# Shaping an antibody against a UPF0291 protein

Our target was BN818_00916, a UPF0291 protein from Bacillota, or possibly one domain of it. The site was mostly helical, mixing charged side chains with hydrophobic and aromatic ones.

Here is the target sequence: MEKEKINRINELAKKKKSQGLTEAEQAEQNRLRQEYISEFKASLTGQLDNMVIEKPDGTKINVKNLKKKNN

And here is the antibody Fv we began with: VH: EVQLVESGGGLVQPGRSLRLSCAASGFTFSDDSMHWVRQAPGKGLEWVSGIFLDGSLKGYADSVKGRFTISRDNAKNSLYLQMNSLRAEDTALYYCAKIDLGDYPNGGGMDVWGQGTMVTVSS VL: DIQMTQSPSSVSASVGDRVTITCRATQGIGYYFAWYQQKPGKAPKLLIYAAYLLESGVPSRFSGSGSGTDFTLTISSLQPEDFATYYCQQGARFPFTFGGGTKVEIK

Modelled complex:
Amino acid sequence: MEKEKINRINELAKKKKSQGLTEAEQAEQNRLRQEYISEFKASLTGQLDNMVIEKPDGTKINVKNLKKKNN
Amino acid sequence: EVQLVESGGGLVQPGRSLRLSCAASGFTFSDDSMHWVRQAPGKGLEWVSGIFLDGSLKGYADSVKGRFTISRDNAKNSLYLQMNSLRAEDTALYYCAKIDLGDYPNGGGMDVWGQGTMVTVSS
Amino acid sequence: DIQMTQSPSSVSASVGDRVTITCRATQGIGYYFAWYQQKPGKAPKLLIYAAYLLESGVPSRFSGSGSGTDFTLTISSLQPEDFATYYCQQGARFPFTFGGGTKVEIK
Repeated sequence: MEKEKINRINELAKKKKSQGLTEAEQAEQNRLRQEYISEFKASLTGQLDNMVIEKPDGTKINVKNLKKKNN
Repeated sequence: EVQLVESGGGLVQPGRSLRLSCAASGFTFSDDSMHWVRQAPGKGLEWVSGIFLDGSLKGYADSVKGRFTISRDNAKNSLYLQMNSLRAEDTALYYCAKIDLGDYPNGGGMDVWGQGTMVTVSS
Repeated sequence: DIQMTQSPSSVSASVGDRVTITCRATQGIGYYFAWYQQKPGKAPKLLIYAAYLLESGVPSRFSGSGSGTDFTLTISSLQPEDFATYYCQQGARFPFTFGGGTKVEIK
């Protein structure tokens, strides 16, 4: 997750504690939190779903497509 | 007050089993991943096991794989570590710790720790 | 597995000194990185999370920097209460791993 999103998540959490959030800010917090949780879970397993293999001719293949075929 | 309280440690012979418990209070237990970290006397910290907030993912240190099983009961706000086939090198103070995945997702940092429960494995 | 190499293993410094502790990961871990302080007989205490964010209640003389593989903890002006052992930790992939620790001694 990018540093800007990490900063924004923490900014929203601090604002929630001190002032509360607007409806739009609450929706933003929920979205960012879900994105963070999803990335954290994927990171924990070392998932290769977004990994790309570059062939000698320069073409790129997403590893998750290979994993589905090999299962 | 946010608290984690470990229990179930003791002195046991090699090859035997122990079950550690961690009672959680003061926070939404089901929002957090839970972890066991141990520290042998005079030594550094070693992560032992972790379990995701809904129990859907578990991890183990290589030194304990196949012998230890982590579990959680979100209805009881409790974390468990079943330790089978204990060895002398499992001797350590065992901490329960949590990672906040609620309001302050913290990049895998453990924000609350218990006091630890001592496990001594001696022949 | 991701190994965390922490250095130095110990440092002896005077009150008021700037102390820098480093930690290197064998693989990129982004910002899934934390620093802990541990005093004798006590559980570790989270100081820095997400590599650079200060945990609530931690004095502003502590700061963290880095991303990816190279991380630094800085104490800008060492205080007597900062005598402790400091640990780094990656929280990016199971198994989580800690550095070997840095014992900070006050002269």

I'll mark heavy-chain residues H: and light-chain residues L:, numbered sequentially along each chain, and leave target residues unprefixed. Every structure and outcome here came from computer prediction, and none was measured at the bench. In each round, a script edited the running best.

## 1. L:F94A

We began in CDR-L3, where L:F94 rested against L44 and shared a backbone hydrogen bond with it. The edit to alanine brought a predicted gain and was carried forward.

Alanine still touched L44, but its backbone now bonded to S43. Elsewhere, H:S33 met F40, while H:F52 and H:L57 left L44. Removing the ring probably let the loop settle differently against the helix.

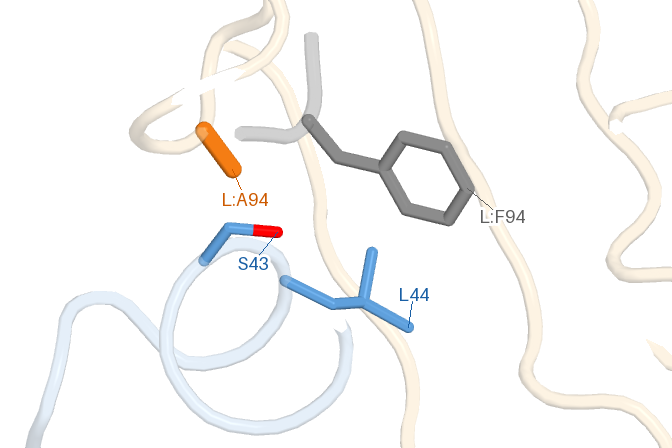
L:F94A beside S43 and L44, with the old side chain gray, the new one orange and target residues blue. In every panel, a dashed line is a polar contact in that particular model; the text goes by what most predictions agree on, which may be fewer bonds.

## 2. H:F52K

In CDR-H2, H:F52 lay against I37, F40 and K41. With lysine there, the predicted loss was large, and the edit was dropped.

The new residue could not be placed with confidence, so I can't describe its contacts. Presumably a flexible, charged chain was a poor substitute for a ring on this greasy patch, especially beside the positive K41.

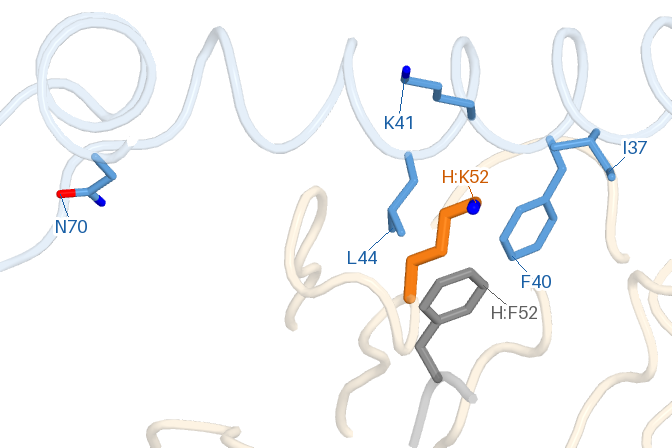
H:F52K with target residues I37, F40, K41, L44 and N70.

## 3. H:G107I and L:Y49T

H:G107, in CDR-H3, hydrogen-bonded to Y36 through its backbone, and the framework residue L:Y49 bonded to N10. The pair outperformed the running best in silico, and both edits stayed.

Isoleucine nestled against I6 and Y36, while threonine made no lasting contact. New hydrophobic packing may have outweighed the lost hydrogen bonds, though we can't credit either edit alone.

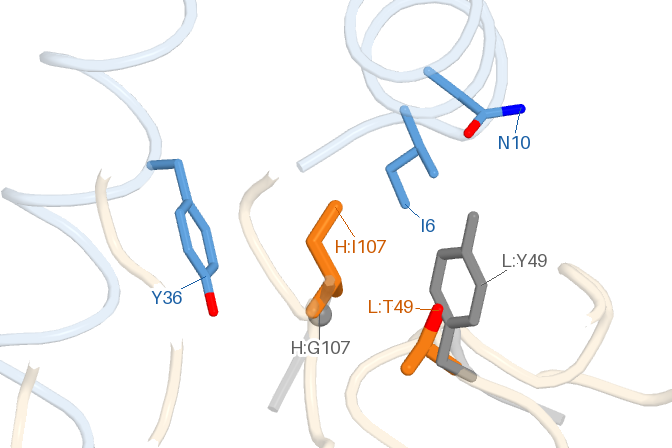
H:G107I and L:Y49T near I6, N10 and Y36.

## 4. H:Y104S and H:N106T

Also in CDR-H3, H:Y104 leaned on A13, and the backbone of H:N106 bonded to Y36. The modelled interface improved, and this became the running best.

Serine only grazed A13 and K17, and threonine had no stable partner. However, H:D103 reached Q29, and the L:A92 backbone bonded to S43. Perhaps the loop seated better overall, but the edited residues' own contacts don't explain the gain.

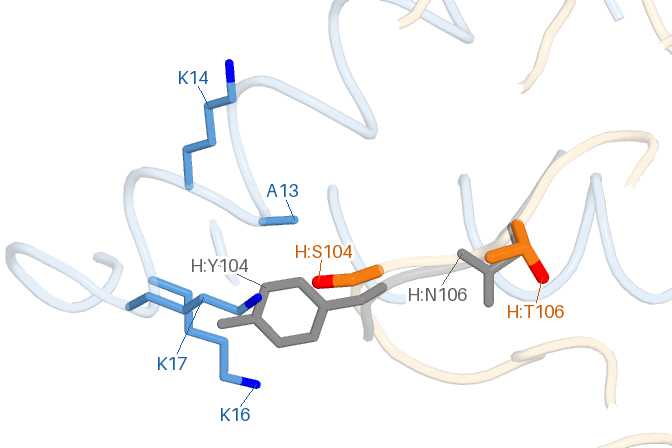
H:Y104S and H:N106T near A13, K14, K16 and K17.

## 5. H:I99V

Near the base of CDR-H3, H:I99 touched F40. Shortening it to valine left the prediction about level, so isoleucine stayed.

Valine still reached F40, although the L:A92 bond to S43 disappeared. Either branched hydrophobic residue seemed adequate here.

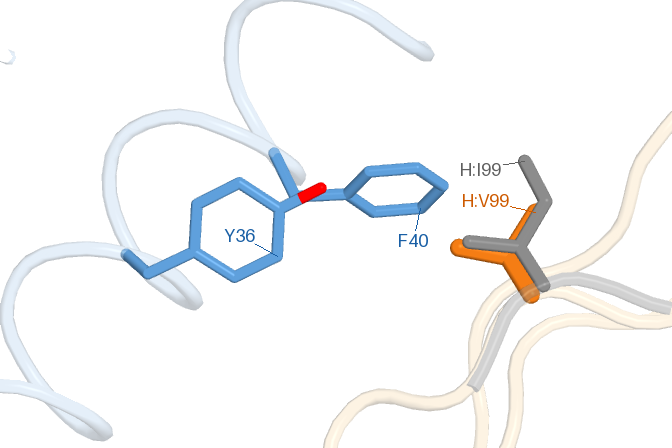
H:I99V beside Y36 and F40.

## 6. L:Y32L and L:A92Y

In CDR-L1, L:Y32 hydrogen-bonded to E39 and the backbone of M1, while L:A92 in CDR-L3 had its bond to S43. The variant performed much like the running best in silico and was not adopted.

Leucine lost those bonds and merely brushed S43; the new tyrosine kept its backbone bond. Either these side chains mattered little, or their effects cancelled.

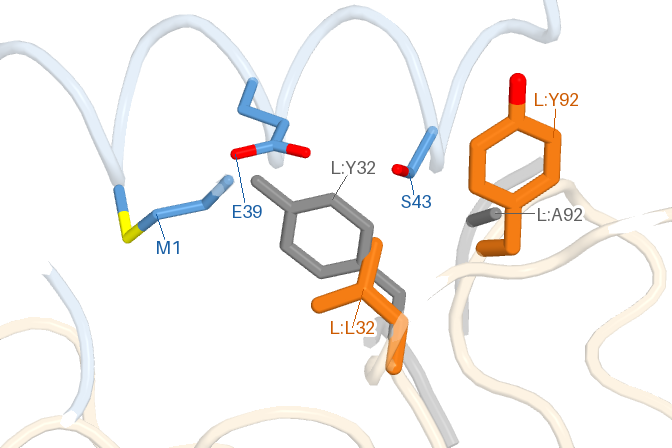
L:Y32L and L:A92Y with M1, E39 and S43.

## 7. L:A94Y

L:A94 touched L44 and was bonded backbone to backbone with S43. The tyrosine variant was expected to be a weaker binder, and we kept alanine.

Tyrosine still met L44, but the S43 bond was gone, and L:F96 shifted from S43 to F40. Echoing round 1, a ring here seemed to hold the loop away from S43.

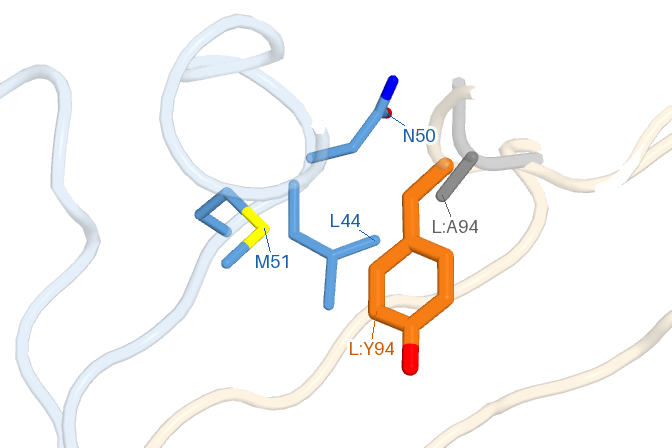
L:A94Y near L44, N50 and M51, with the old binder laid onto the new pose.

## 8. H:D31E and L:A94F

H:D31, in CDR-H1, only skimmed R33, while L:A94 held S43 and L44. This pair underperformed in silico and was set aside.

Glutamate likewise skimmed R33. Phenylalanine touched L44 and Q47 but lost the S43 bond, and H:F52 and H:L57 returned to L44. Rounds 1 and 7 make the ring the likelier cause, though it wasn't isolated here.

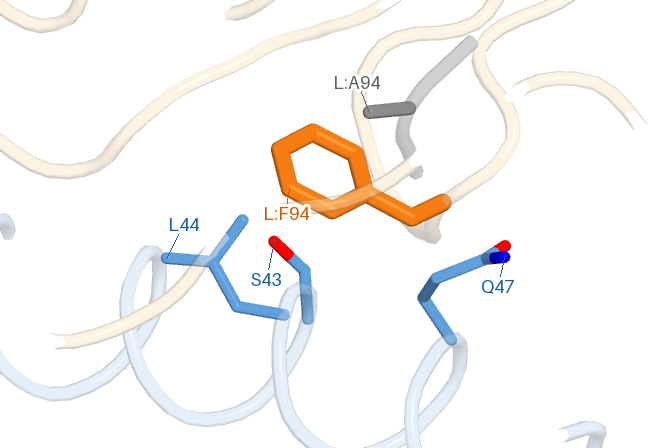
L:A94F beside S43, L44 and Q47.

## 9. L:Y52L and L:A94L

In CDR-L2, L:Y52 lay along K3 and N7 and hydrogen-bonded to N7; L:A94 sat at S43 and L44. With both changed to leucine, the modelled interface deteriorated sharply, and neither was kept.

L:L52 retained only K3, and L:L94 only L44. H:D103 also lost its packing against K16 and Q29. Giving up hydrogen bonds at both ends of the site may explain the size of the loss.

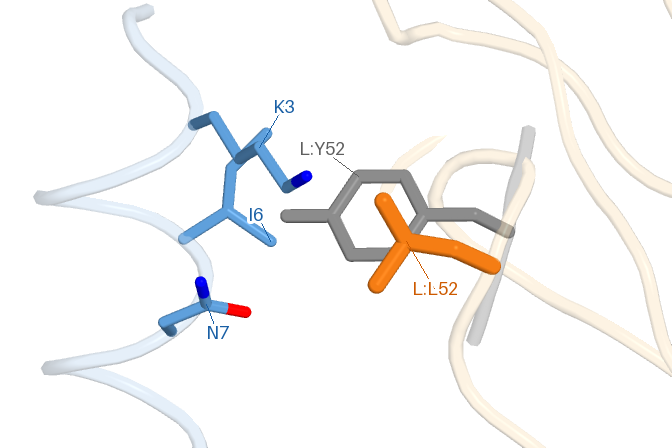
L:Y52L beside K3, I6 and N7.

## 10. H:G59F

H:G59, in CDR-H2, made only glancing contact with L44. Phenylalanine produced a predicted loss, so glycine remained.

The ring did settle against L44, but H:D103 lost its packing on K16, and L:A92 its bond to S43. The extra bulk may have nudged the whole binder, a reminder that a new hydrophobic contact can carry costs elsewhere.

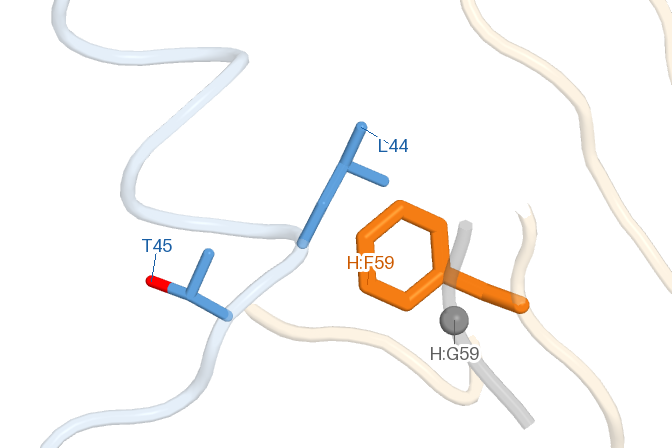
H:G59F beside L44 and T45.

## 11. H:D31A

H:D31 had formed a salt bridge with R33 in the starting design, but by now hardly reached it. Alanine gave no appreciable predicted change, and the running best stood.

It had no consistent target contact. The acid was apparently contributing little in this pose.

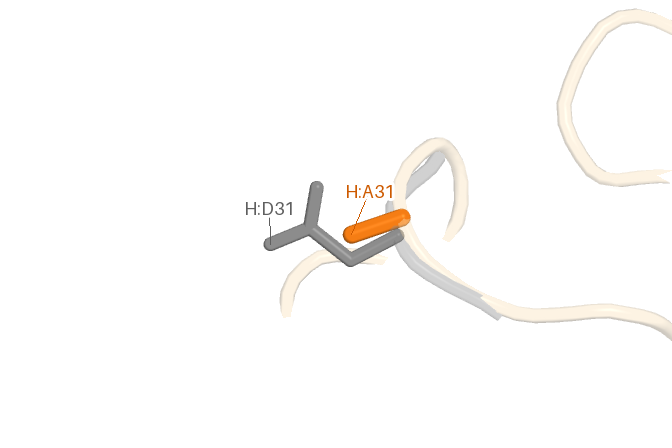
H:D31A, with the old binder laid onto the new pose and no target residue near enough to draw.

## 12. H:L101Y and H:D103E

In CDR-H3, H:L101 pressed against Y36 and F40, its backbone bonded to R33. H:D103 formed a salt bridge with K16 and touched Q29. The edited design was expected to be a much weaker binder and was discarded.

Tyrosine kept leucine's contacts and added I37, while glutamate kept the salt bridge but lost Q29. H:I99 left F40 as H:H35 moved in. The longer side chains may have disturbed a close fit, but the contacts hardly explain so large a loss.

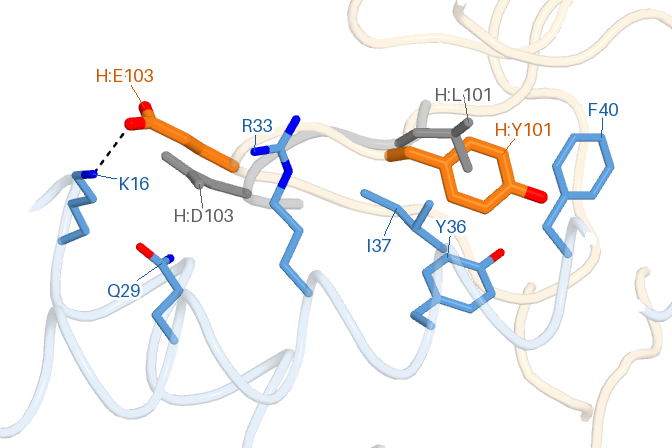
H:L101Y and H:D103E among K16, Q29, R33, Y36, I37 and F40.

## 13. H:P105M and L:A94Q

H:P105, in CDR-H3, sat against I9 and Y36, and L:A94 against S43 and L44. The prediction was essentially unchanged, so neither edit went forward.

Methionine covered proline's partners and reached R33. Glutamine preserved both the L44 contact and the S43 backbone bond. That suggests L:94 need not be tiny, provided its backbone can still reach S43.

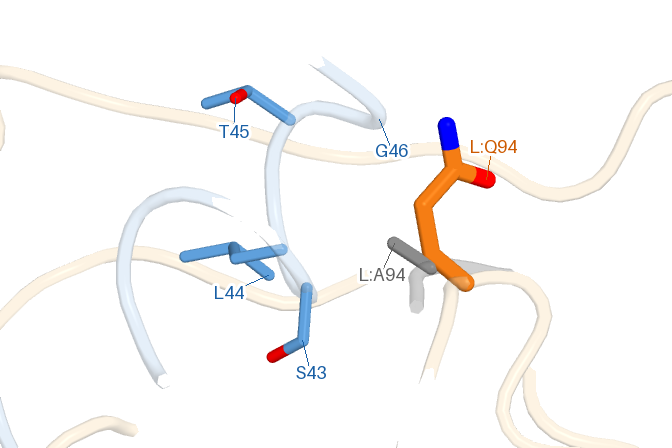
L:A94Q beside S43, L44, T45 and G46.

## 14. H:F52I and L:Y52F

H:F52 covered I37, F40 and K41, while L:Y52 touched K3 and bonded to N7. The modelled interface deteriorated, and both original residues stayed.

Isoleucine no longer reached I37. The light chain's phenylalanine lay against K3, I6 and N7 but, lacking a hydroxyl, lost the hydrogen bond. Either change could have been responsible.

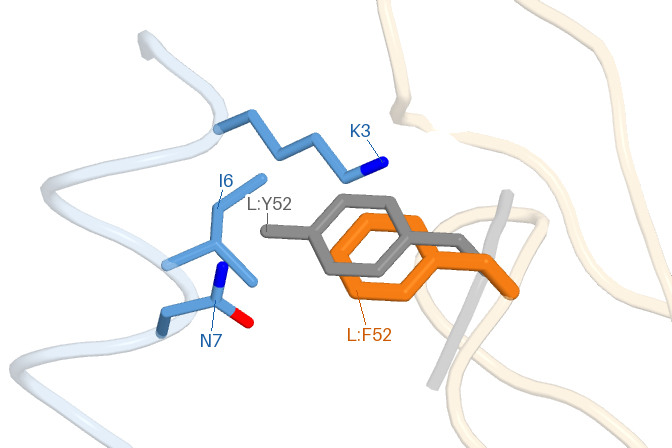
L:Y52F beside K3, I6 and N7.

## 15. L:Y32S

This edit replaced L:Y32, with its hydrogen bonds to M1 and E39, by serine. In silico, the result was roughly a tie, and tyrosine was retained.

Serine made no persistent contact. Together with round 6, that suggests these bonds were dispensable, perhaps because water could satisfy the same groups.

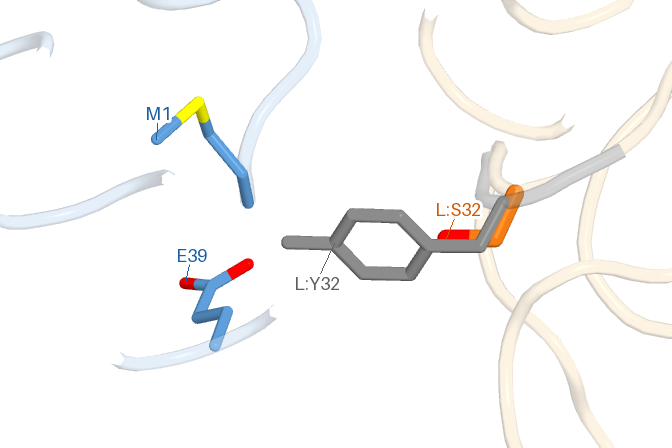
L:Y32S near M1 and E39.

## 16. L:A92Q

L:A92 met the target through its backbone bond to S43. Glutamine brought neither a clear predicted gain nor a loss, and was not taken up.

The bond survived, as it had with tyrosine. Because the contact used the main chain, the side chain probably had considerable freedom.

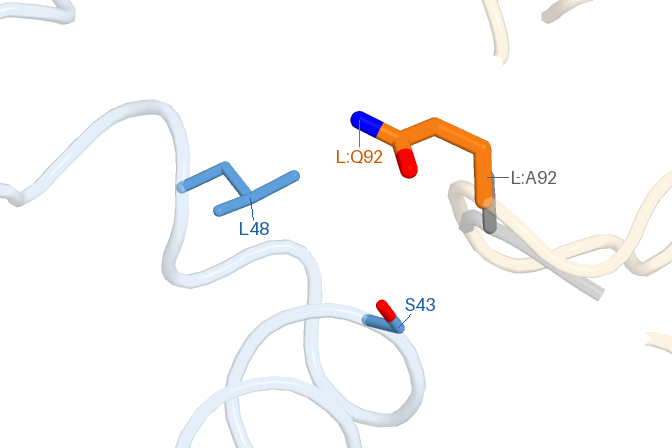
L:A92Q near S43 and L48.

## 17. H:F52E and H:G102D

H:F52 rested on I37, F40 and K41, while H:G102 in CDR-H3 scarcely reached R33. The pair underperformed badly in silico and was rejected.

Aspartate gained a backbone bond to R33, but glutamate only brushed F40, K41 and L44. The edits weren't separated, yet round 2 suggests that trading this ring for a charge was costly, even with K41 nearby to attract an acid.

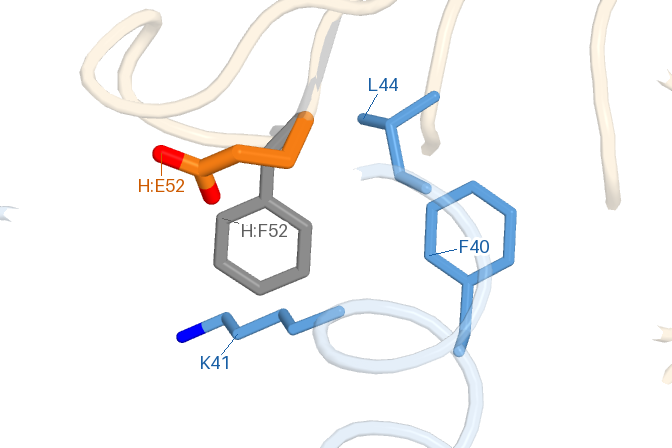
H:F52E near F40, K41 and L44, with the old binder laid onto the new pose.

## 18. H:L101R and L:A50G

H:L101 lay against Y36 and F40 and bonded to R33, while L:A50 in CDR-L2 lightly touched I6. A large predicted loss followed, leaving the running best in place.

Arginine kept those contacts and added a backbone bond to Y36; glycine lost touch with I6. As in round 12, H:H35 replaced H:I99 against F40. A long, charged residue may have suited this aromatic patch poorly, though glycine could also have loosened its own loop.

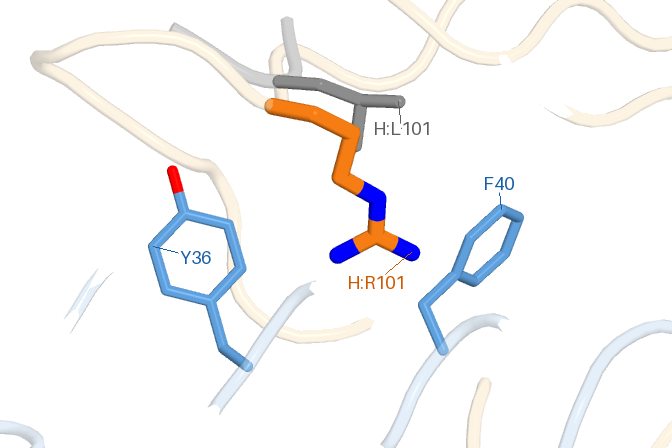
H:L101R beside Y36 and F40.

## What this target wants from a binder

The best design overall came from round 4 and carried L:F94A, H:G107I, L:Y49T, H:Y104S and H:N106T. Its interface was modelled with confidence, and it was expected to be a much stronger binder than the start.

Here is its sequence: VH: EVQLVESGGGLVQPGRSLRLSCAASGFTFSDDSMHWVRQAPGKGLEWVSGIFLDGSLKGYADSVKGRFTISRDNAKNSLYLQMNSLRAEDTALYYCAKIDLGDSPTIGGMDVWGQGTMVTVSS VL: DIQMTQSPSSVSASVGDRVTITCRATQGIGYYFAWYQQKPGKAPKLLITAAYLLESGVPSRFSGSGSGTDFTLTISSLQPEDFATYYCQQGARAPFTFGGGTKVEIK

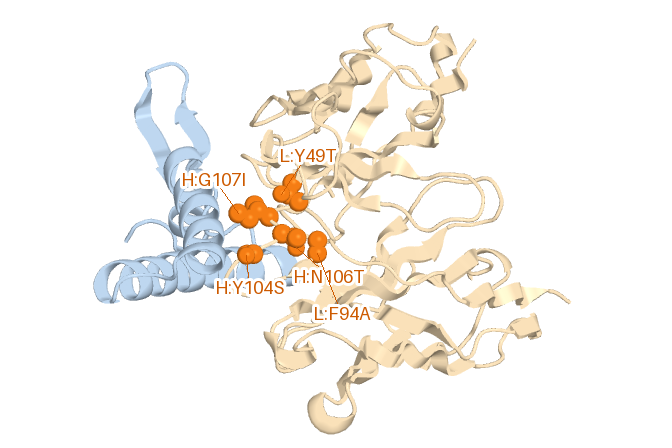
The whole final complex, with the target pale blue, the binder pale orange and side chains that differ from the start as orange spheres.

So what did the predictions favor? At the centre, they favored hydrophobic cover for Y36, I37 and F40: phenylalanine at H:52, leucine at H:101, and isoleucine or valine at H:99. Toward the target's N-terminus, the best design placed isoleucine at H:107 against I6, and proline at H:105 against I9 and Y36.

Among polar contacts, they favored keeping tyrosine at L:52 for N7 and aspartate at H:103 for K16, although both were changed only alongside other edits. At L:94, they favored a residue that let the backbone bond to S43, with alanine best supported and glutamine apparently tolerated. The small polar residues at H:104, H:106 and L:49 helped, if at all, without firm contacts of their own, and H:31, L:32 and L:92 looked permissive.

The predictions argued against a charge at H:52 and a ring at H:59 or L:94. With less certainty, they also disfavored leucine at L:94 and tyrosine or arginine at H:101. Several poorer designs gained contacts, so what seemed to count was whether a side chain fitted without unseating the rest of the interface.